The target is a DUF695 domain-containing protein from Fluviicola, or possibly one domain of it: MNLFGFFQRKKKKATNENITHMDENHLVVIQFFYGIEDLNELHELEKQLDSNIKDSELGKYEGHDISMDFGDGYLYFNGKNADQIFQSIKPILEQHYFMDKSVATLRFGSFENPAAEERDFLIRFSKLQEN

The starting binder is a nanobody: EVQLVESGGGLVQPGGSLRLSCAASGFTSGIRNMAWFRQAPGKEREFVAESRRNFRDRYGASVVGRFTMSRDDSKNTVYLQMNSLRAEDTAVYYCAARLRVAPRNYYDYWGQGTLVTVSS

Modelled complex:
Amino acid sequence: MNLFGFFQRKKKKATNENITHMDENHLVVIQFFYGIEDLNELHELEKQLDSNIKDSELGKYEGHDISMDFGDGYLYFNGKNADQIFQSIKPILEQHYFMDKSVATLRFGSFENPAAEERDFLIRFSKLQEN
Amino acid sequence: EVQLVESGGGLVQPGGSLRLSCAASGFTSGIRNMAWFRQAPGKEREFVAESRRNFRDRYGASVVGRFTMSRDDSKNTVYLQMNSLRAEDTAVYYCAARLRVAPRNYYDYWGQGTLVTVSS
């Protein structure tokens, strides 16, 4: 399933009259630089992310979107709590050098809720630190 | 409430240039992305270019190297400089904007479009 289908299907499921607390459908989106000539590093990260979020039952990893020249891309997550998702995946992201200076956006509500809060966080590769 | 107004479209000869403008107003928070799309008669809407917060501009394969985006943040305006125009660039060009995170090519707000005709 492509990423556009994921967002479009969520739009079709929501109705205002039958749902009183749709804001428990949160998103986490990681925008990252890449610049590597193949997708092996990305696929290794994805295996770790997918396994982690399934094991913790915090939500779902929906996959990536990457530019045709492999310069930058996006990773997509959804679940009930953007903070919990991010806290769970942040240590994994910090172990991959190409995730340095990527930006995580946490959205505290469904895509269809225009009032939902968003917060941005900078991700740093942890092995750049001494020792 | 959010309004996008395109301008700068017109008739131009092949090999010529045009500069499109898109002015944004009515927003209460910063705009994350602004983009250009185009649609020729009988064709699907095509991504042209995008200005992104904190990341490089991106371009559709059919226009890379010929079209360039730029911004004037003081006027909340983005520009599309279109050089080396070809007949296949003939389309209605739409400005689009979003204030929130979304998948690639999804936008909340759209302008009315400006027609570009490339013809001798």

The site lies mostly on the target's strands and nearby loops, with a helix at one edge. The binder's Arg32, in CDR1, forms salt bridges with target Glu118 and Asp120. In CDR2, Arg52 and Arg56 pair with target Asp72, while Phe55 rests on target Gln31, Phe32 and Phe33. CDR3 reaches from target Asp65 across Val29 and Arg107 to Phe111. Numbering is sequential along each chain, with no antibody scheme applied. All structures and outcomes here come from computation rather than experiment.

Round 1 makes the binder substitutions Arg32His and Asn105Met, and the design ranks worse, with no reliable binding pose. Histidine is shorter than arginine and mostly neutral, so it is unlikely to keep the salt bridges to target Glu118 and Asp120. Asn105 had no stable contact, which makes position 32 the likelier cause, though the pair is not separated. The starting design remains the current lead.

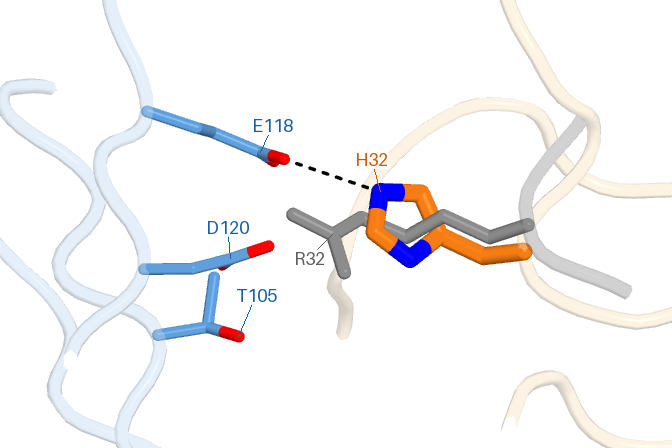
Arg32His near target Thr105, Glu118 and Asp120, with the old side chain in gray, the new one in orange and target residues in blue. Dashes in these pictures mark polar contacts in a single prediction; a bond that most other predictions lack is treated as absent in the text.

Round 2 combines Arg56Tyr with Arg100Tyr and ranks better. Arg56 had salt bridges to target Asp69 and Asp72; the tyrosine instead lies against target Phe33 and Asp72, hydrogen-bonding to the latter. Arg100 sat close to the like charge of target Arg107, whereas Tyr100 packs against that residue and target Pro114, plausibly relieving a repulsion. The pose shifts, and the binder's Arg32 and Asn54 gain hydrogen bonds to target Thr105 and Asp120, respectively. Neither tyrosine can take sole credit, and both enter the current lead.

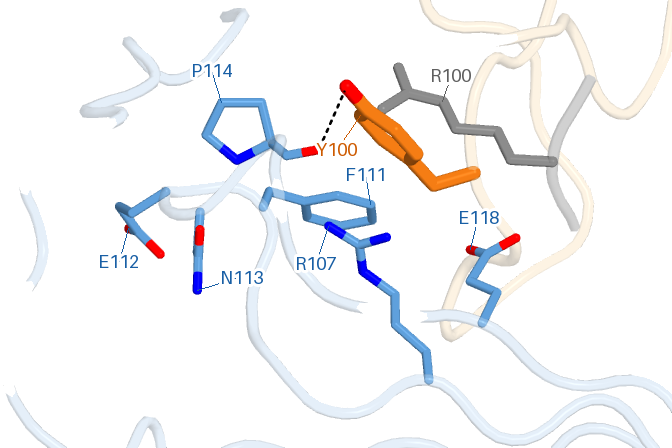
Arg100Tyr beside target Arg107, Phe111, Pro114 and Glu118.

Round 3 tries Asp108Trp in CDR3, which ranks worse. The aspartate only grazed target Arg9, and the tryptophan finds no lasting partner. The binder moves, and its Ala102 loses contact with target Phe111. A large ring seems to offer little where it has nothing to lie against.

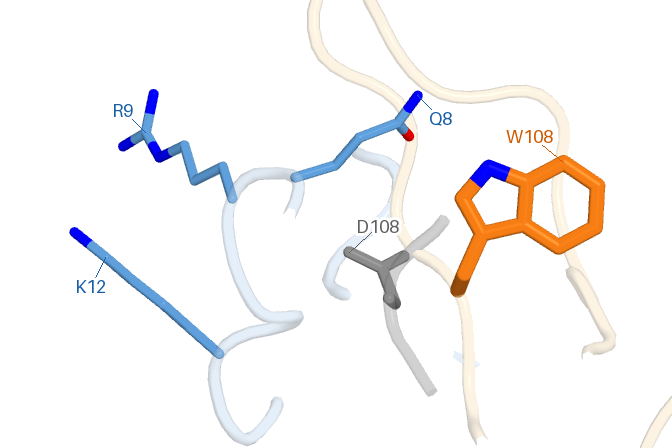
Asp108Trp near target Gln8, Arg9 and Lys12.

In round 4, Asn54Arg and Pro103Ala together rank far worse, leaving the binding mode uncertain. Asn54 hydrogen-bonded to target Asp120, and Pro103 packed against target Leu27 and Phe111. Arginine suits an aspartate in charge but may be too long here, while alanine gives up proline's surface and backbone stiffness. Either could be responsible.

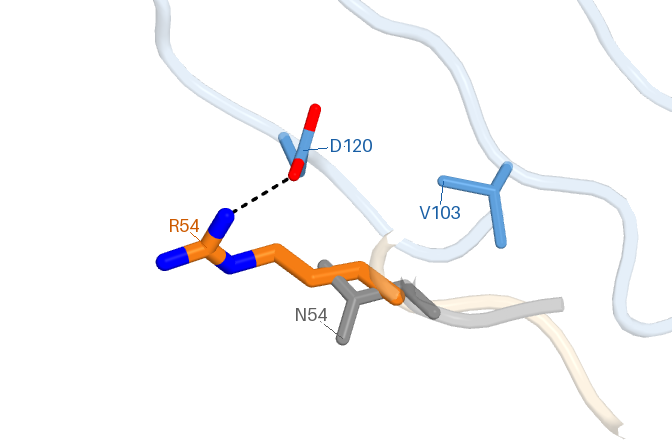
Asn54Arg next to target Val103 and Asp120.

Round 5 pairs Arg58Phe with Val101Leu, and the result ranks worse. Phe58 settles against target Asp72, which the arginine only brushed. But Val101 touched target Val29, Thr105, Arg107 and Glu118, with a backbone hydrogen bond to Glu118, and leucine keeps only the Val29 contact. The pose shifts, and the binder's Tyr56 loses its hydrogen bond too. Leucine branches one carbon farther from the backbone than valine and may fit this spot less well, although it is not tested alone.

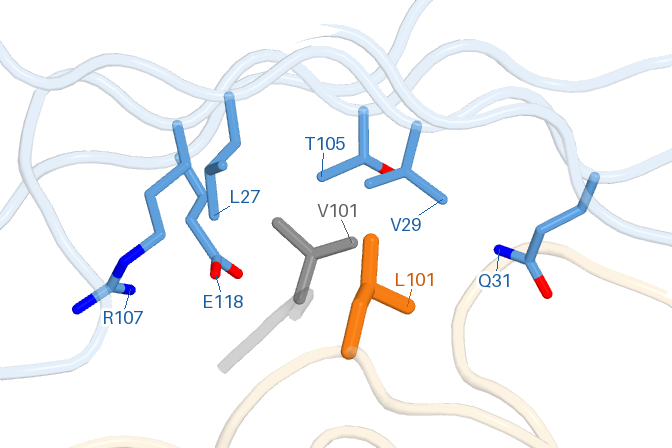
Val101Leu among target Val29, Thr105, Arg107 and Glu118.

Tyr56Trp, in round 6, ranks worse. Tryptophan still touches target Phe33 and reaches Gly71, but the packing and hydrogen bond with target Asp72 disappear as the binder shifts. An aromatic ring alone is apparently not enough: tyrosine's size and hydroxyl seem better matched to this mixed surface.

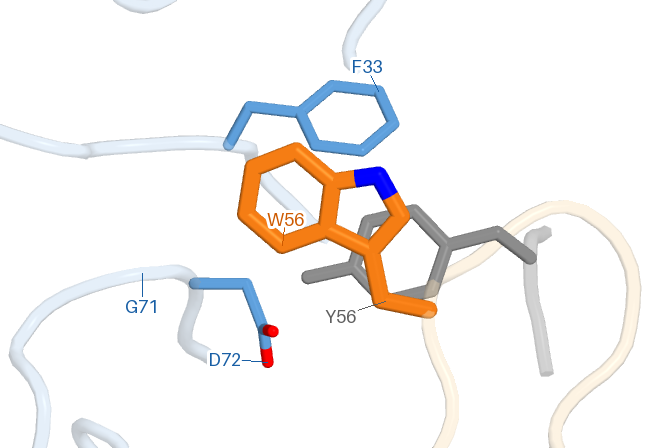
Tyr56Trp beside target Phe33, Gly71 and Asp72.

Round 7 introduces Phe55Asn and Tyr107Trp, which rank far worse and yield no dependable pose. Phe55 covered target Gln31, Phe32 and Phe33, a surface that a small polar amide would struggle to span. The binder's Tyr107 lay only lightly against target Phe7, Gln8 and Arg9. Losing the phenylalanine is the more natural explanation, but the added bulk at 107 could contribute.

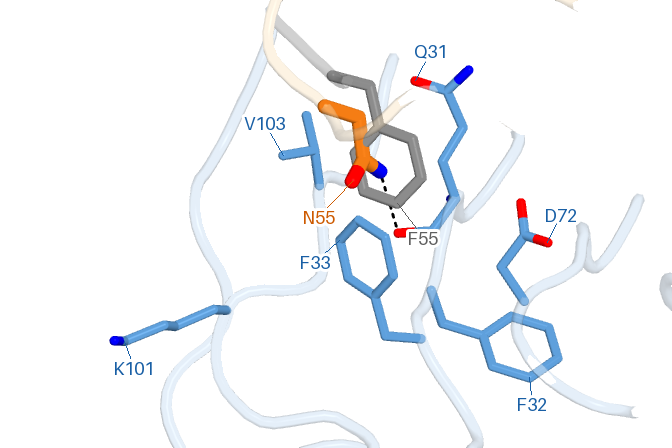
Phe55Asn near target Gln31, Phe32, Phe33 and Val103.

Round 8 makes Val101Ile, and the design ranks better. Isoleucine keeps valine's contacts with target Val29, Thr105, Arg107 and Glu118, including the backbone hydrogen bond, so the contacts do not explain the gain. It shares valine's branch at the beta carbon, and its extra carbon may fill the space a little more snugly in this design. Ile101 joins the current lead.

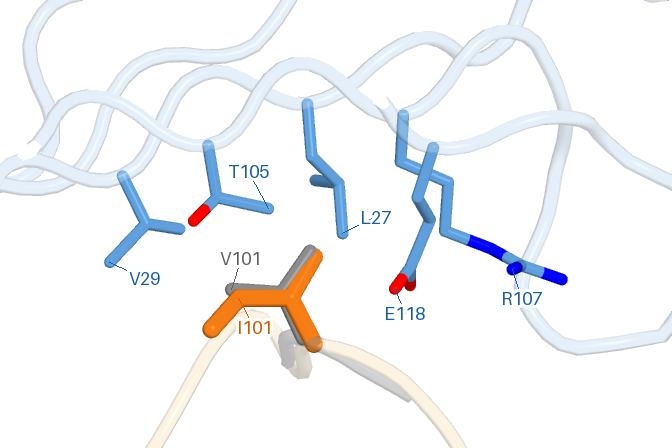
Val101Ile among target Leu27, Val29, Thr105, Arg107 and Glu118.

With Ile101Pro and Ala102Trp, round 9 ranks far worse, and no credible complex emerges. Proline has no backbone NH and restricts the loop's shape, so it may disrupt the backbone bond to target Glu118. Ala102 sat just within reach of target Leu27, Val29, Tyr76 and Phe111, where a tryptophan may not have room. The two effects cannot be told apart.

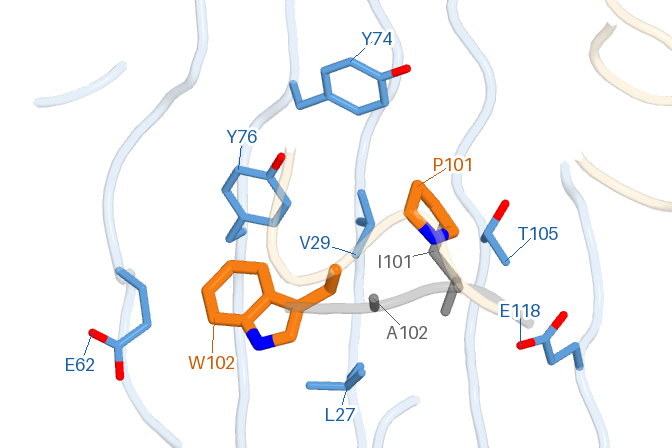
Ile101Pro and Ala102Trp, laid onto the earlier design's pose, near target Leu27, Val29, Tyr76 and Glu118.

Round 10 tests Ile101His with Tyr106Met; it ranks far worse, without a trustworthy pose. Histidine puts a flat, polar ring where a branched hydrocarbon packed against target Val29 and its neighbours. Methionine replaces a ring that leaned on target Phe111. A poor fit at 101 is plausible, but not isolated.

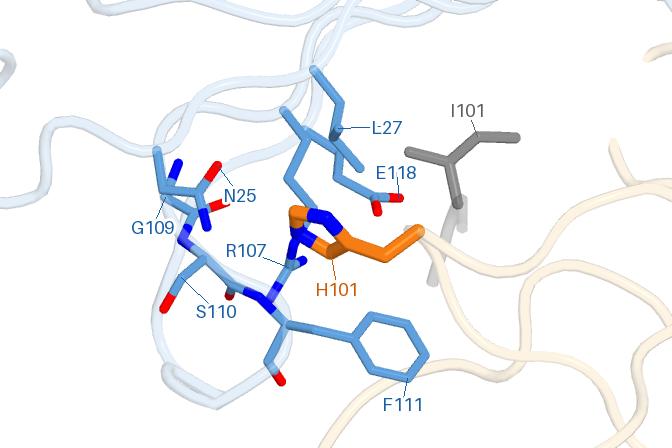
Ile101His, laid onto the earlier design's pose, near target Leu27, Arg107, Phe111 and Glu118.

Round 11 brings Phe55Tyr and Tyr100Arg, and the pair ranks far worse. Tyr55 stays in much the same place as the phenylalanine, adding hydrogen bonds to the backbone of target Gln31 and Phe33 but no longer packing against Phe33. Arg100 loses the contact with target Pro114 and puts positive charge back beside target Arg107. The binder's Arg53 even gains salt bridges to target Glu118 and Asp120, so new polar contacts do not guarantee a better rank.

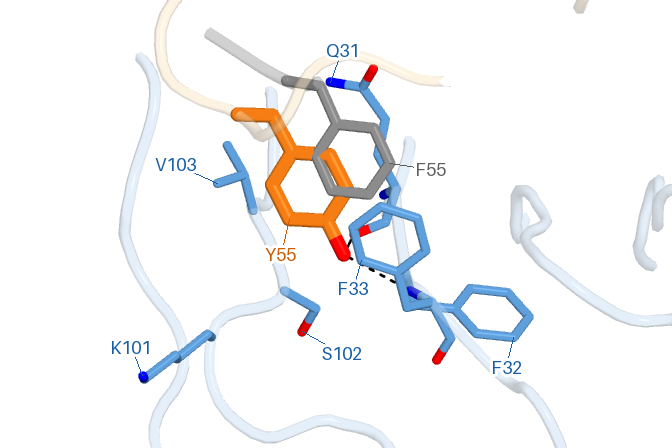
Phe55Tyr beside target Gln31, Phe32, Phe33, Ser102 and Val103.

Round 12 makes Phe55Tyr alone, and it too ranks far worse, this time with no reliable pose. One added hydroxyl is therefore enough to do the damage. The phenylalanine fits against target Gln31, Phe32, Phe33 and Val103, and the likely reading is that a polar tip crowds this space or sheds water at a cost that hydrogen bonds do not repay.

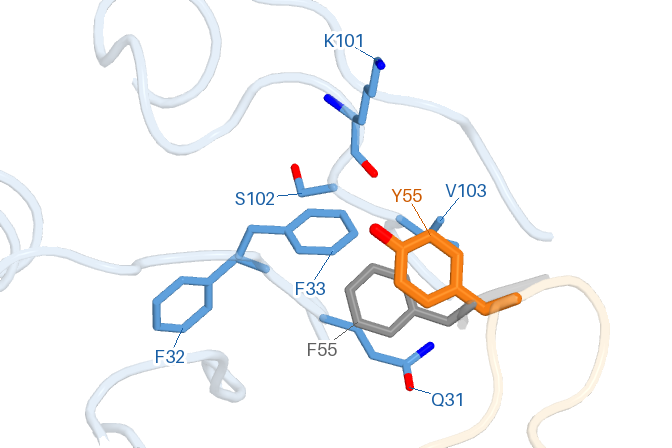
Phe55Tyr, laid onto the earlier design's pose, near target Gln31, Phe32, Phe33 and Val103.

In round 13, Arg52Lys and Tyr56Lys rank far worse, and the binder's placement becomes uncertain. Arg52 formed a salt bridge with target Asp72 and a hydrogen bond with target Tyr74. Lysine keeps the charge but lacks arginine's broad, flat bonding group, and at 56 it removes the ring that lay on target Phe33. Positive charge near Asp72 does not appear sufficient.

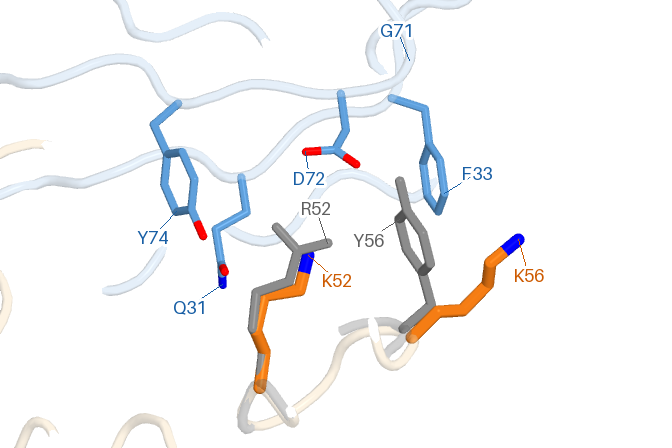
Tyr56Lys and Arg52Lys, laid onto the earlier design's pose, near target Phe33, Asp72 and Tyr74.

Round 14 restores two starting residues through Tyr100Arg and Ile101Val, and ranks worse. Valine keeps the same partners as isoleucine. Arg100 trades target Pro114 for packing and a hydrogen bond to the backbone of target Phe111, but again sits beside target Arg107. Repulsion may contribute, though undoing round 8 could also account for the drop.

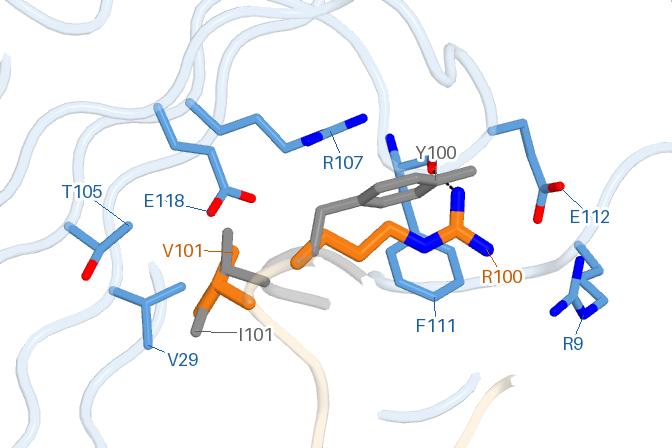
Ile101Val and Tyr100Arg near target Val29, Arg107, Phe111 and Glu118.

Tyr56Asn ranks far worse in round 15, with no convincing pose. Asparagine can form hydrogen bonds, but is probably too short to reach target Asp72 while also covering target Phe33. Taken with the tryptophan result, this suggests that position 56 benefits from both the ring and a well-placed polar group.

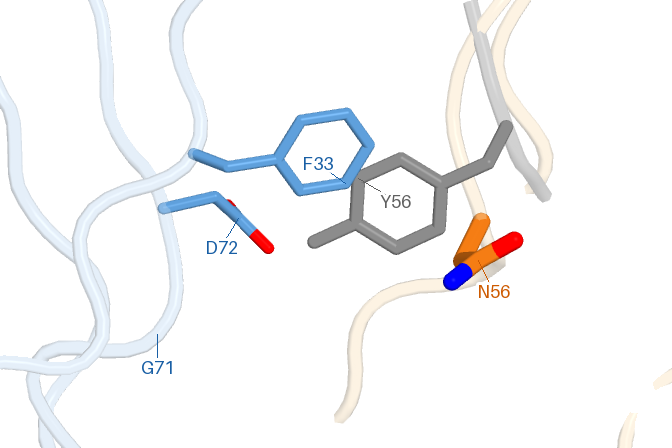
Tyr56Asn, laid onto the earlier design's pose, near target Phe33, Gly71 and Asp72.

Round 16 combines Arg98Ser with Tyr106His and ranks better. Position 98 has no stable target contact before or after, and His106 gives up the tyrosine's packing against target Phe111, so direct contacts do not explain the gain. Nearby, the binder's Pro103 exchanges target Leu27 for Phe7, and its Arg104 gains packing against target Asp65 and Ser67. CDR3 may simply settle differently. Both substitutions pass into the current lead.

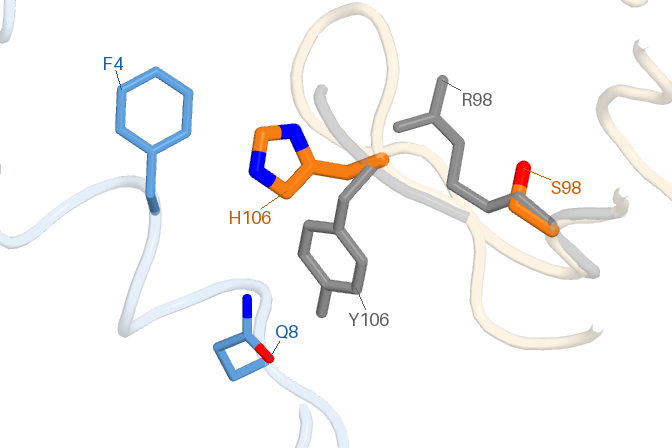
Tyr106His and Arg98Ser, with the old binder laid onto the new pose, near target Phe4 and Gln8.

Round 17 makes Ile101Val and Arg104Ile, and the design ranks better. Valine keeps isoleucine's contacts and adds target Phe111. Ile104 gives up arginine's salt bridge to target Asp72 and its contact with Ser67, but still packs against target Asp65 and Tyr74 and gains a backbone hydrogen bond with Tyr76. The binder's Pro103 now touches Tyr76 too. Since valine ranked below isoleucine earlier, Ile104 is a tempting explanation, but the surrounding loop has changed and neither substitution is isolated here. Both are kept.

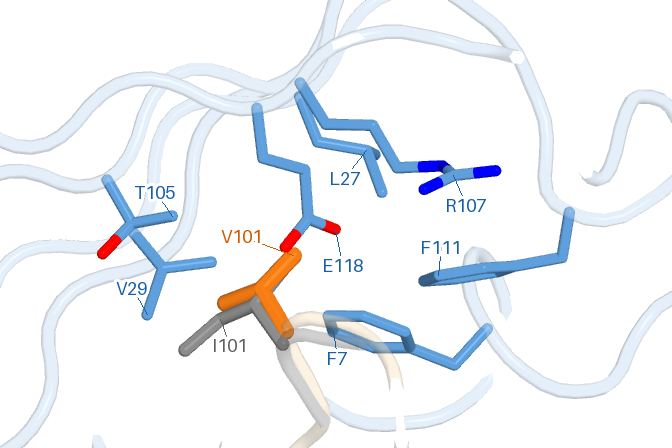
Ile101Val among target Val29, Thr105, Arg107, Phe111 and Glu118.

The round 17 design is the best overall. It ranks far better than the start, has a confidently predicted interface, and carries Arg56Tyr, Arg98Ser, Arg100Tyr, Arg104Ile and Tyr106His.

Its sequence is: EVQLVESGGGLVQPGGSLRLSCAASGFTSGIRNMAWFRQAPGKEREFVAESRRNFYDRYGASVVGRFTMSRDDSKNTVYLQMNSLRAEDTAVYYCAASLYVAPINHYDYWGQGTLVTVSS

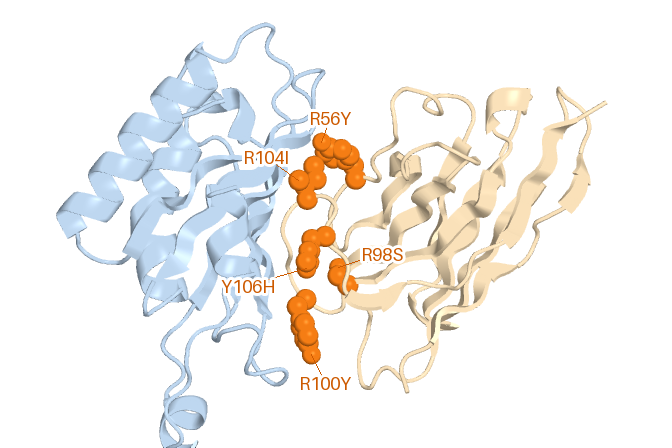
The whole final complex, with the target in pale blue, the binder in pale orange and the side chains that differ from the start as orange spheres.

For this target, the predictions favor close-fitting aromatic and branched side chains, supported by a few polar contacts. The clearest preferences are in the binder's CDR2: phenylalanine at 55, against the strand around target Gln31 and Phe32, and tyrosine at 56, spanning target Phe33 and Asp72. In CDR3, they favor valine or isoleucine at 101, packed against target Val29, Thr105 and Arg107, with its backbone bonded to Glu118.

Other preferences rest on paired substitutions and are less certain. These are tyrosine at 100 beside target Arg107, proline at 103 against target Phe4, Phe7 and Tyr76, and isoleucine at 104 against target Asp65 and Tyr74. The best design also keeps Arg32 and Asn54 facing the acidic patch of target Glu118 and Asp120, and Arg52 bonded to target Tyr74.

The predictions disfavor a hydroxyl on the ring at 55, tryptophan or asparagine at 56, and tryptophan at 108. More tentatively, they argue against positive charge at 100, leucine, proline or histidine at 101, and bulk at 102.